Residue Replacements in a Nanobody Against a Pacearchaeota Nuclease Domain

The target is the Phage-Barnase-EndoU-ColicinE5/D-RelE like nuclease 2 domain-containing protein from Candidatus Pacearchaeota.

Target sequence: MVRGDIVFEVDDRNGKKIRLTKKQWRHITKYHRYMANYLEEIKETLIDPIRITDSLYDEKVRYHFTYLKHISHSKKYLLVAVRYLNGEGFVVTAYLEKNIK

Starting nanobody, numbered sequentially along the chain: QWQLVESGGGLVQAGGSLRLSCTASGFTSDISLMGWYRQTAGNEREWVAFIFDDDDTDYADSVKGRFTISRDNAKNTVYLQMNSLKPEDTAVYYCAAASASTGRMSWGQGTPVTVSS

Structure prediction before any mutation:
Amino acid sequence: MVRGDIVFEVDDRNGKKIRLTKKQWRHITKYHRYMANYLEEIKETLIDPIRITDSLYDEKVRYHFTYLKHISHSKKYLLVAVRYLNGEGFVVTAYLEKNIK
Amino acid sequence: QWQLVESGGGLVQAGGSLRLSCTASGFTSDISLMGWYRQTAGNEREWVAFIFDDDDTDYADSVKGRFTISRDNAKNTVYLQMNSLKPEDTAVYYCAAASASTGRMSWGQGTPVTVSS
């Protein structure tokens, strides 16, 4: 993946590279418009989540959560879904949730 | 690594226009996107527009069709052309830039815009 195709790349808490591509960022902000306000919070959630849960539907996907105490939205948990393949991760989606399930 | 300086804010009548500028200095090759946010007292910052390093753009629904984000030939200055201004556009406007390598957001100091009725 060339640099011009990504919004950012970070290391997660286990040292694995996670990328957010421009394509996926546009997808997130198309279907969850309010997420345009939270790009840095997505990055911070990948680096230091309060909880990580497994997807019931895709064994390669893990959900990373943080709590955004001071936002005005009624749902205050930020969920960032990451798909892992070959030791690397790619952000699939992100949105706000009411609770961690 | 880079500093962002905004200019162009001021007082304008409803229906009028303003052009905001934001110049990035320093090591700008790491910037994946630049954009504008705005904030009113007591509220969280609201996203307005992004421009990506390939010149693709995106806008908040509240400004689409009225605001245009663009970049000059050097790609270190970004503009926000604000037309058909409404009193609800009154805010402090902040330039922002995201690092491709770290995901860190950098912010300017803000430029006030007041739209009077």
């Amino acid at each position: 993946m060339v640099r011009g195709d990504i919004v950012f790349e970070v290391d997660d808490r286990n040292g694995k590279k996670i990328r957010l591509t421009k394509k996926q960022w546009r997808h997130i902000t198309k279907y969850h418009r309010y997420m345009a306000n939270y790009l840095e919070e997505i990055k911070e959630t990948l680096i230091d989540p309060i909880r990580i849960t497994d997807s019931l539907y895709d064994e390669k996907v893990r959900y990373h959560f943080t709590y955004l105490k001071h936002i005005s939205h009624s749902k205050k948990y930020l969920l960032v879904a990451v798909r892992y393949l070959n030791g690397e991760g790619f952000v699939v989606t992100a949105y706000l949730e009411k609770n961690i399930k | 690594q880079w500093q962002l300086v905004e200019s162009g804010g001021g007082l304008v009548q409803a229906g009028g226009s303003l052009r905001l500028s934001c110049t990035a200095s320093g090591f700008t090759s790491d910037i994946s996107l630049m954009g504008w946010y705005r904030q009113t007292a007591g509220n969280e910052r609201e996203w307005v527009a992004f421009i990506f390093d390939d010149d693709d753009t995106d806008y908040a629904d509240s400004v689409k069709g009225r605001f245009t984000i663009s970049r000059d030939n050097a790609k270190n200055t970004v503009y926000l052309q604000m037309n058909s201004l409404k009193p609800e556009d009154t805010a402090v406007y902040y330039c922002a830039a995201a690092s491709a390598s770290t995901g860190r957001m950098s912010w300017g100091q803000g430029t006030p815009v007041t739209v009077s009725s």

All structures and outcomes here are computed predictions, unverified by measurement.

Problem: The binder's Ser32, in CDR1, rests against target Val7 and hydrogen-bonds to its backbone. Is p.Ser32Tyr bad news for predicted binding?

Solution: Yes, predicted binding suffers badly, and no reliable bound arrangement emerges. Tyrosine keeps a hydroxyl but holds it far out on a ring, probably too bulky for this spot.

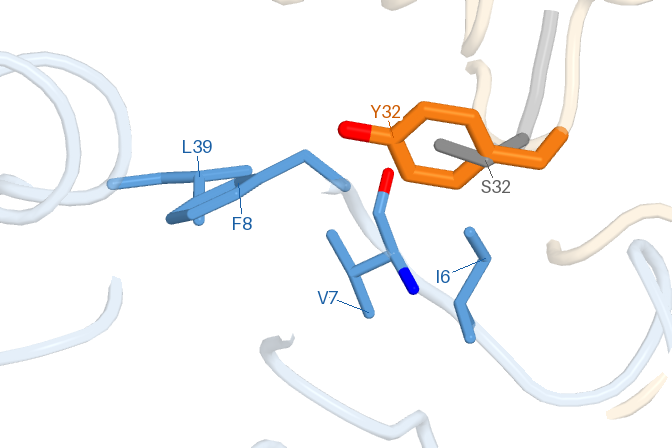
The p.Ser32Tyr variant overlaid on the parent pose, with the old side chain gray, the new one orange, and target Ile6, Val7, Phe8 and Leu39 blue. These views use one predicted model apiece and draw its polar contacts as dashes; only those that persist from model to model count as bonds in the text.

Problem: The binder's Ala100, in CDR3, shares a backbone-to-backbone hydrogen bond with target Glu9. Should we expect gain, loss or no change from p.Ala100His?

Solution: A large predicted loss. The binder's placement becomes uncertain, perhaps because a rigid ring so near the main chain disturbs that backbone pairing.

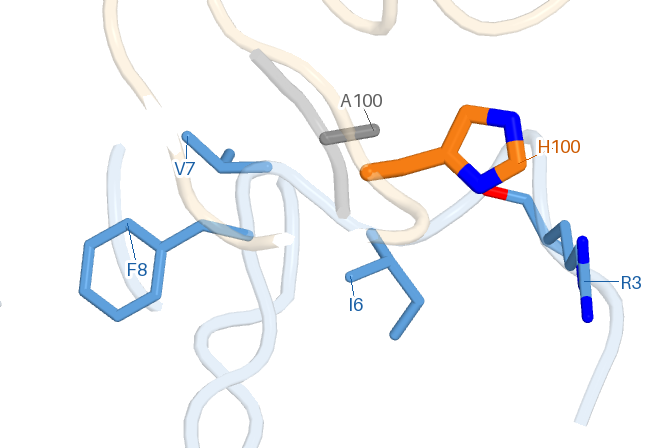
The p.Ala100His replacement beside target Arg3, Ile6, Val7 and Phe8.

Problem: The binder's Met105, in CDR3, lies against target Glu40. Is p.Met105His tolerated without loss of modelled affinity?

Solution: No, modelled affinity falls sharply, leaving no trustworthy complex. A polar ring probably cannot mould itself to this helix as flexible, nonpolar methionine does.

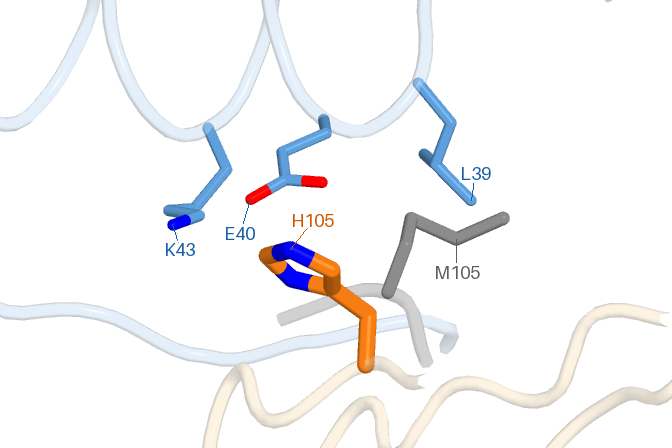
The p.Met105His variant overlaid on the parent pose, near target Leu39, Glu40 and Lys43.

Problem: The binder's Phe50, in CDR2, presses against target Trp25. Can you tell whether p.Phe50Leu is predicted to make a weaker binder?

Solution: Yes, a much weaker one in the prediction, with no dependable pose. Leucine is still hydrophobic, so the tryptophan seems to need the reach or flat shape of an aromatic partner.

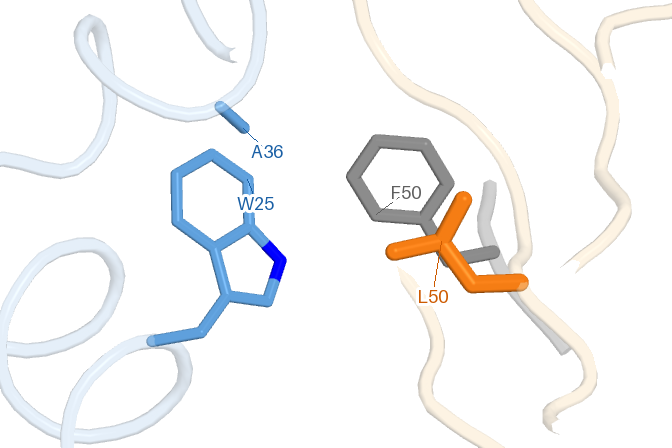
The p.Phe50Leu replacement with target Trp25 and Ala36.

Problem: The binder's Asp30, in CDR1, has no lasting contact with the target. Does p.Asp30Glu strengthen computed binding?

Solution: No, computed binding gets weaker, and the docking becomes doubtful. The charge is unchanged and the side chain only one carbon longer; the contacts do not explain this result.

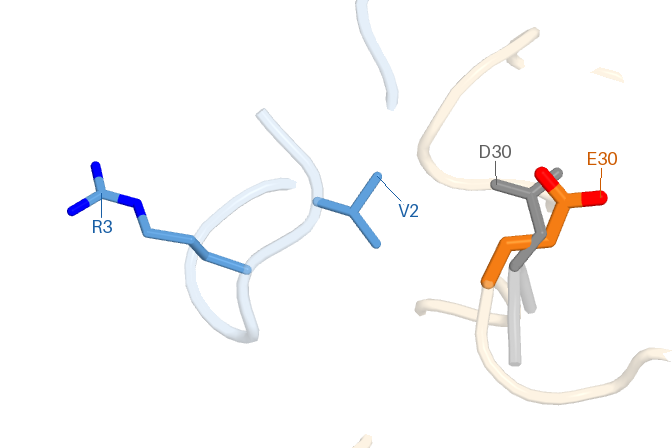
The p.Asp30Glu replacement near target Val2 and Arg3.

Problem: This step returns to the binder's Ser32, which touches target Val7 and bonds to its backbone. Would p.Ser32Ala tighten or loosen the predicted grip?

Solution: Loosen it greatly, in the prediction, and no convincing pose remains. Alanine removes only the hydroxyl. Together with the tyrosine result, this suggests that the position needs both small size and a hydrogen-bonding group.

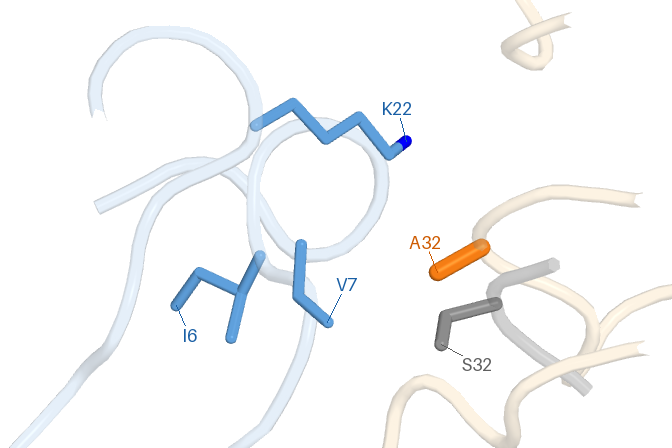
The p.Ser32Ala replacement with target Ile6, Val7 and Lys22.

Problem: The binder's Ala100 still pairs its backbone with that of target Glu9. Frankly, is p.Ala100Lys bad news for modelled binding?

Solution: No, good news: modelled binding rises. This variant becomes the parent sequence, on which the next step builds. Lys100 keeps the backbone bond. Elsewhere, binder Asp54 meets target Lys22, the backbone of binder Met105 bonds to target Glu40, and binder Asp58 moves its salt bridge from target Arg33 to Arg26. Lysine gains no contact itself, so the benefit may be indirect, with its flexible chain fitting where histidine's ring does not.

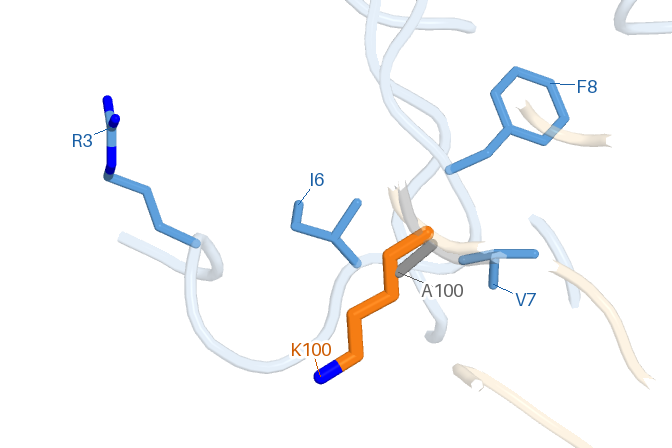
The p.Ala100Lys replacement beside target Arg3, Ile6, Val7 and Phe8.

Problem: The binder's Lys100 now holds the backbone bond to target Glu9. Is gain, loss or no change predicted from p.Lys100Gln?

Solution: A predicted loss, so lysine stays. Glutamine keeps that bond, touches target Arg3 and Ile6, and hydrogen-bonds to their backbones. CDR2 contacts also shift: binder Asp53 gains a salt bridge to target Lys22, but binder Asp56 loses its own, and binder Thr57 loses a backbone bond to target Arg26. The local gains may come at the expense of fit elsewhere.

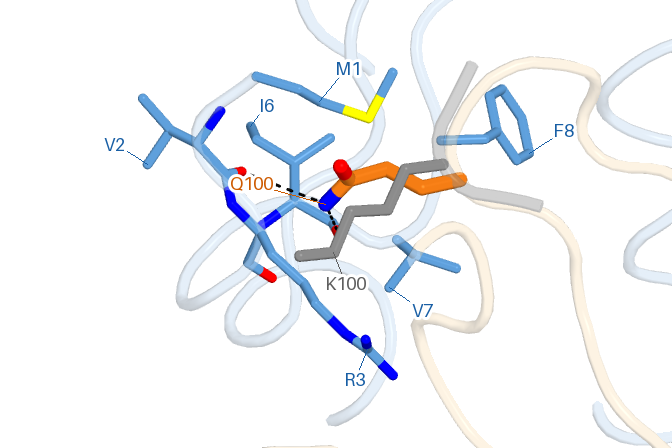
The p.Lys100Gln replacement among target residues including Arg3, Ile6 and Val7.

Problem: The binder's Met105 meets target Glu40 through both packing and a backbone hydrogen bond. Is p.Met105Tyr tolerated without loss of predicted affinity?

Solution: No, much of the predicted affinity is lost, and the binder cannot be placed reliably. As with histidine, a rigid ring appears to be a poor substitute for a pliable chain.

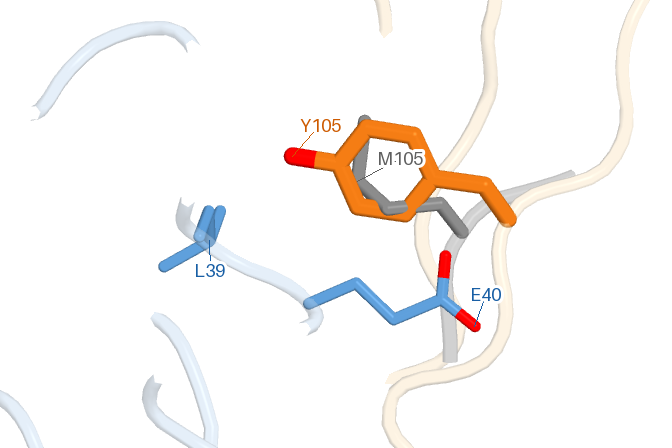
The p.Met105Tyr replacement with target Leu39 and Glu40.

Problem: The binder's Gly103, in CDR3, only grazes target Phe8, Val10, Glu40 and Lys43. Might you tell me whether p.Gly103Thr makes a weaker binder in the model?

Solution: Yes, a far weaker modelled binder, with no settled pose. Threonine's branched side chain may crowd the target, or prevent a loop turn that glycine allows.

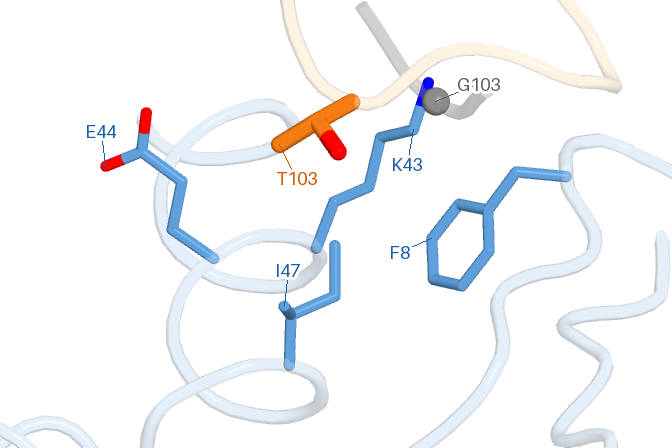
The p.Gly103Thr replacement near target Phe8, Lys43, Glu44 and Ile47.

Problem: The binder's Ala98, in CDR3, just reaches target Leu39. Does p.Ala98Leu strengthen predicted binding?

Solution: Yes, predicted binding strengthens, and Leu98 joins the parent sequence. It nestles against target Val7, Phe8 and Leu39, probably filling a hydrophobic space that alanine leaves open. Among other shifts, binder Phe50 reaches target Leu39, binder Lys100 meets target Ile6, and binder Asp58 regains its salt bridge to target Arg33.

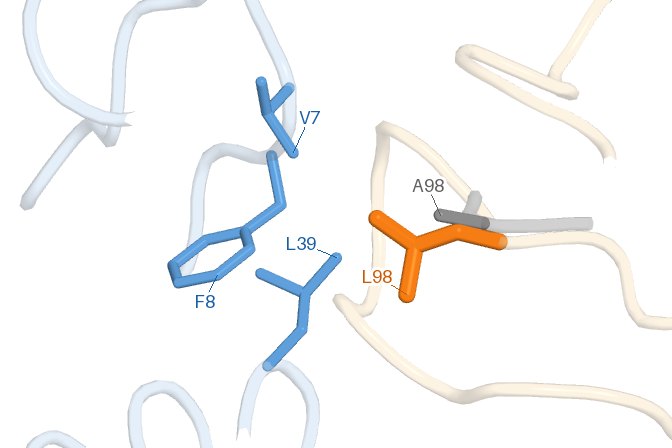
The p.Ala98Leu replacement with target Val7, Phe8 and Leu39.

Problem: The binder's Thr102, in CDR3, brushes target Glu9, Val10 and Lys43. Would p.Thr102Ile tighten or loosen the modelled grip?

Solution: The modelled grip loosens. The backbones of binder Ile102 and Ser99 bond to target Lys43, but binder Leu98 loses target Val7 and binder Lys100 loses target Ile6. The loop seems to trade useful nonpolar packing for less valuable hydrogen bonds.

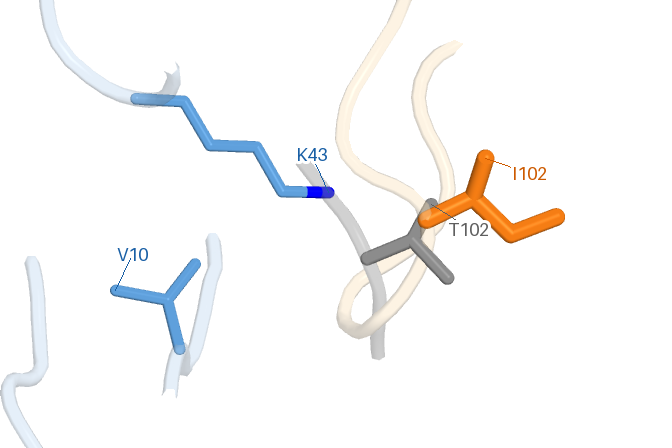
The p.Thr102Ile replacement beside target Val10 and Lys43.

Problem: The binder's Phe52, in CDR2, leans on target Lys22 and Trp25. Is p.Phe52Leu bad news for computed binding?

Solution: No, good news: computed binding improves, and Leu52 enters the parent sequence. Of those partners it keeps only Lys22, while binder Leu33 now reaches target Trp25 and Leu39, and binder Trp47 settles against target Asn37. The smaller side chain may let its neighbours approach more closely, outweighing the salt bridges that binder Asp54 and Asp56 lose with target Lys22.

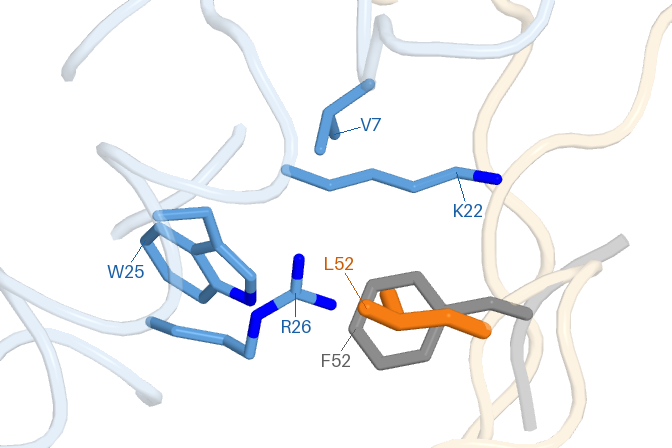
The p.Phe52Leu replacement with target Val7, Lys22, Trp25 and Arg26.

Problem: The binder's Tyr59, in CDR2, bonds through its backbone to target Arg33. Is p.Tyr59Leu tolerated without loss of expected affinity?

Solution: Yes, expected affinity is about unchanged, and the parent sequence keeps tyrosine. Leucine makes the same backbone bond, which probably explains why this exchange of side chains matters little.

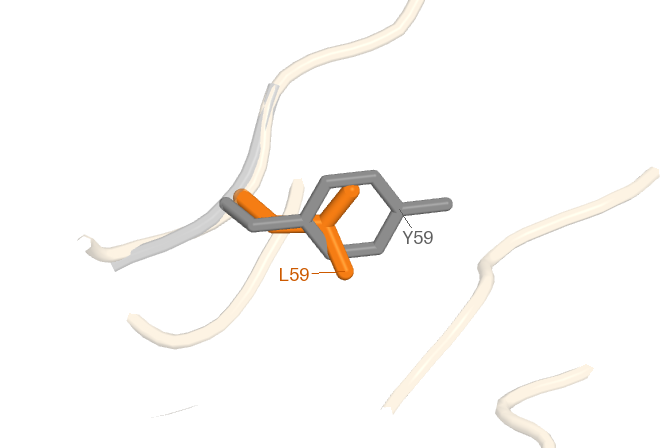
The p.Tyr59Leu replacement, with no target residue near enough to draw.

Problem: The binder's Leu33, in CDR1, sits against target Trp25 and Leu39. Would you expect p.Leu33Val to make a weaker binder?

Solution: Not weaker, just about equivalent in the prediction, so leucine stays. Valine touches target Val7 instead, and binder Asp54 recovers its salt bridge to target Lys22. Either nonpolar side chain apparently finds a partner on this patch.

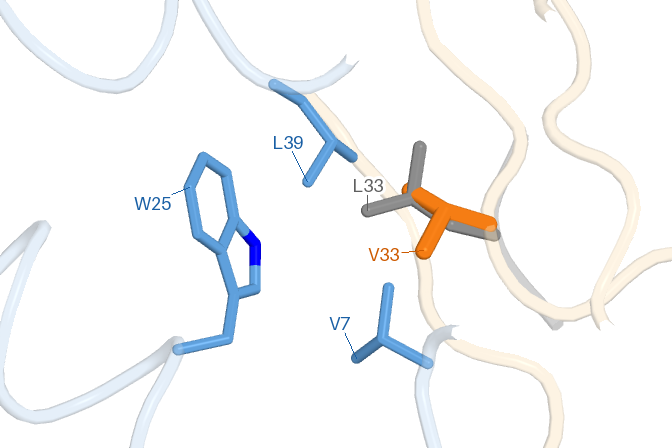
The p.Leu33Val replacement with target Val7, Trp25 and Leu39.

Problem: The binder's Ser99, in CDR3, skims target Val7 and Phe8. Should we expect gain, loss or no change from p.Ser99Asn?

Solution: Essentially no predicted change, and serine is retained. Asparagine makes only glancing contact with target Phe8, so neither polar side chain seems to contribute much.

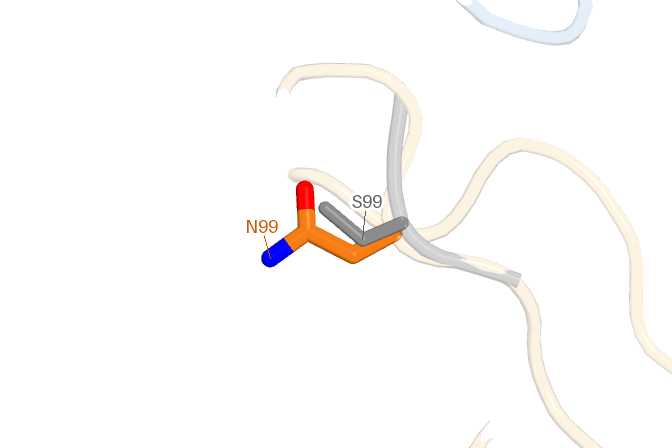
The p.Ser99Asn replacement, with no target residue within drawing distance.

Problem: Consider again the binder's Leu33, against target Trp25 and Leu39. Does p.Leu33Asp strengthen modelled binding?

Solution: No, modelled binding becomes far weaker, with no credible pose. Burying a charge among nonpolar groups is costly, which would explain why leucine and valine suit this site and aspartate does not.

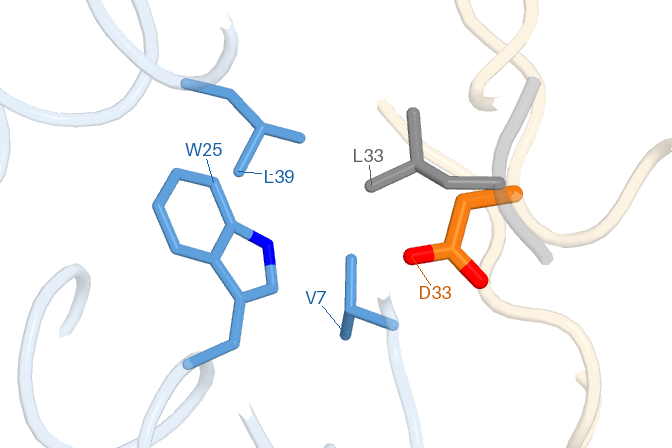
The p.Leu33Asp variant overlaid on the parent pose, near target Val7, Trp25 and Leu39.

The best design carries p.Phe52Leu, p.Ala98Leu and p.Ala100Lys. It is predicted to bind far better than the starting nanobody, through a confidently modelled interface.

Final sequence: QWQLVESGGGLVQAGGSLRLSCTASGFTSDISLMGWYRQTAGNEREWVAFILDDDDTDYADSVKGRFTISRDNAKNTVYLQMNSLKPEDTAVYYCAALSKSTGRMSWGQGTPVTVSS

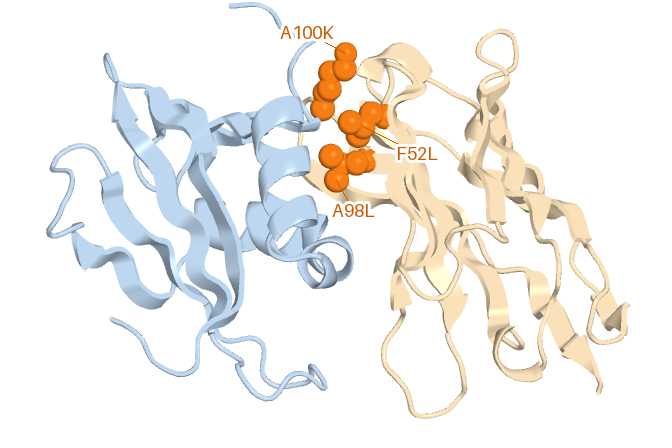
The final complex, with the target pale blue, the binder pale orange and the replaced side chains as orange spheres.

What does this target want from a binder? The predictions favor nonpolar coverage of target Val7, Phe8, Trp25 and Leu39, supplied by leucine at binder position 98, leucine or valine at 33, and phenylalanine at 50. Ring size must be judged site by site, since leucine is preferred to phenylalanine at 52. Around that core, they favor the binder's small, hydrogen-bonding Ser32, flexible Lys100 and Met105, and minimal Gly103.

In the final model, binder aspartates 53, 54, 56, 58 and 61 pair with the basic patch of target Lys22, Arg26 and Arg33, and binder framework residues Tyr37, Glu44 and Trp47 add hydrogen bonds, though no step tests these positions. The predictions argue against histidine at binder position 100, polar rings at 105, a negative charge at 33, threonine at 103, and new hydrogen bonds that cost hydrophobic packing.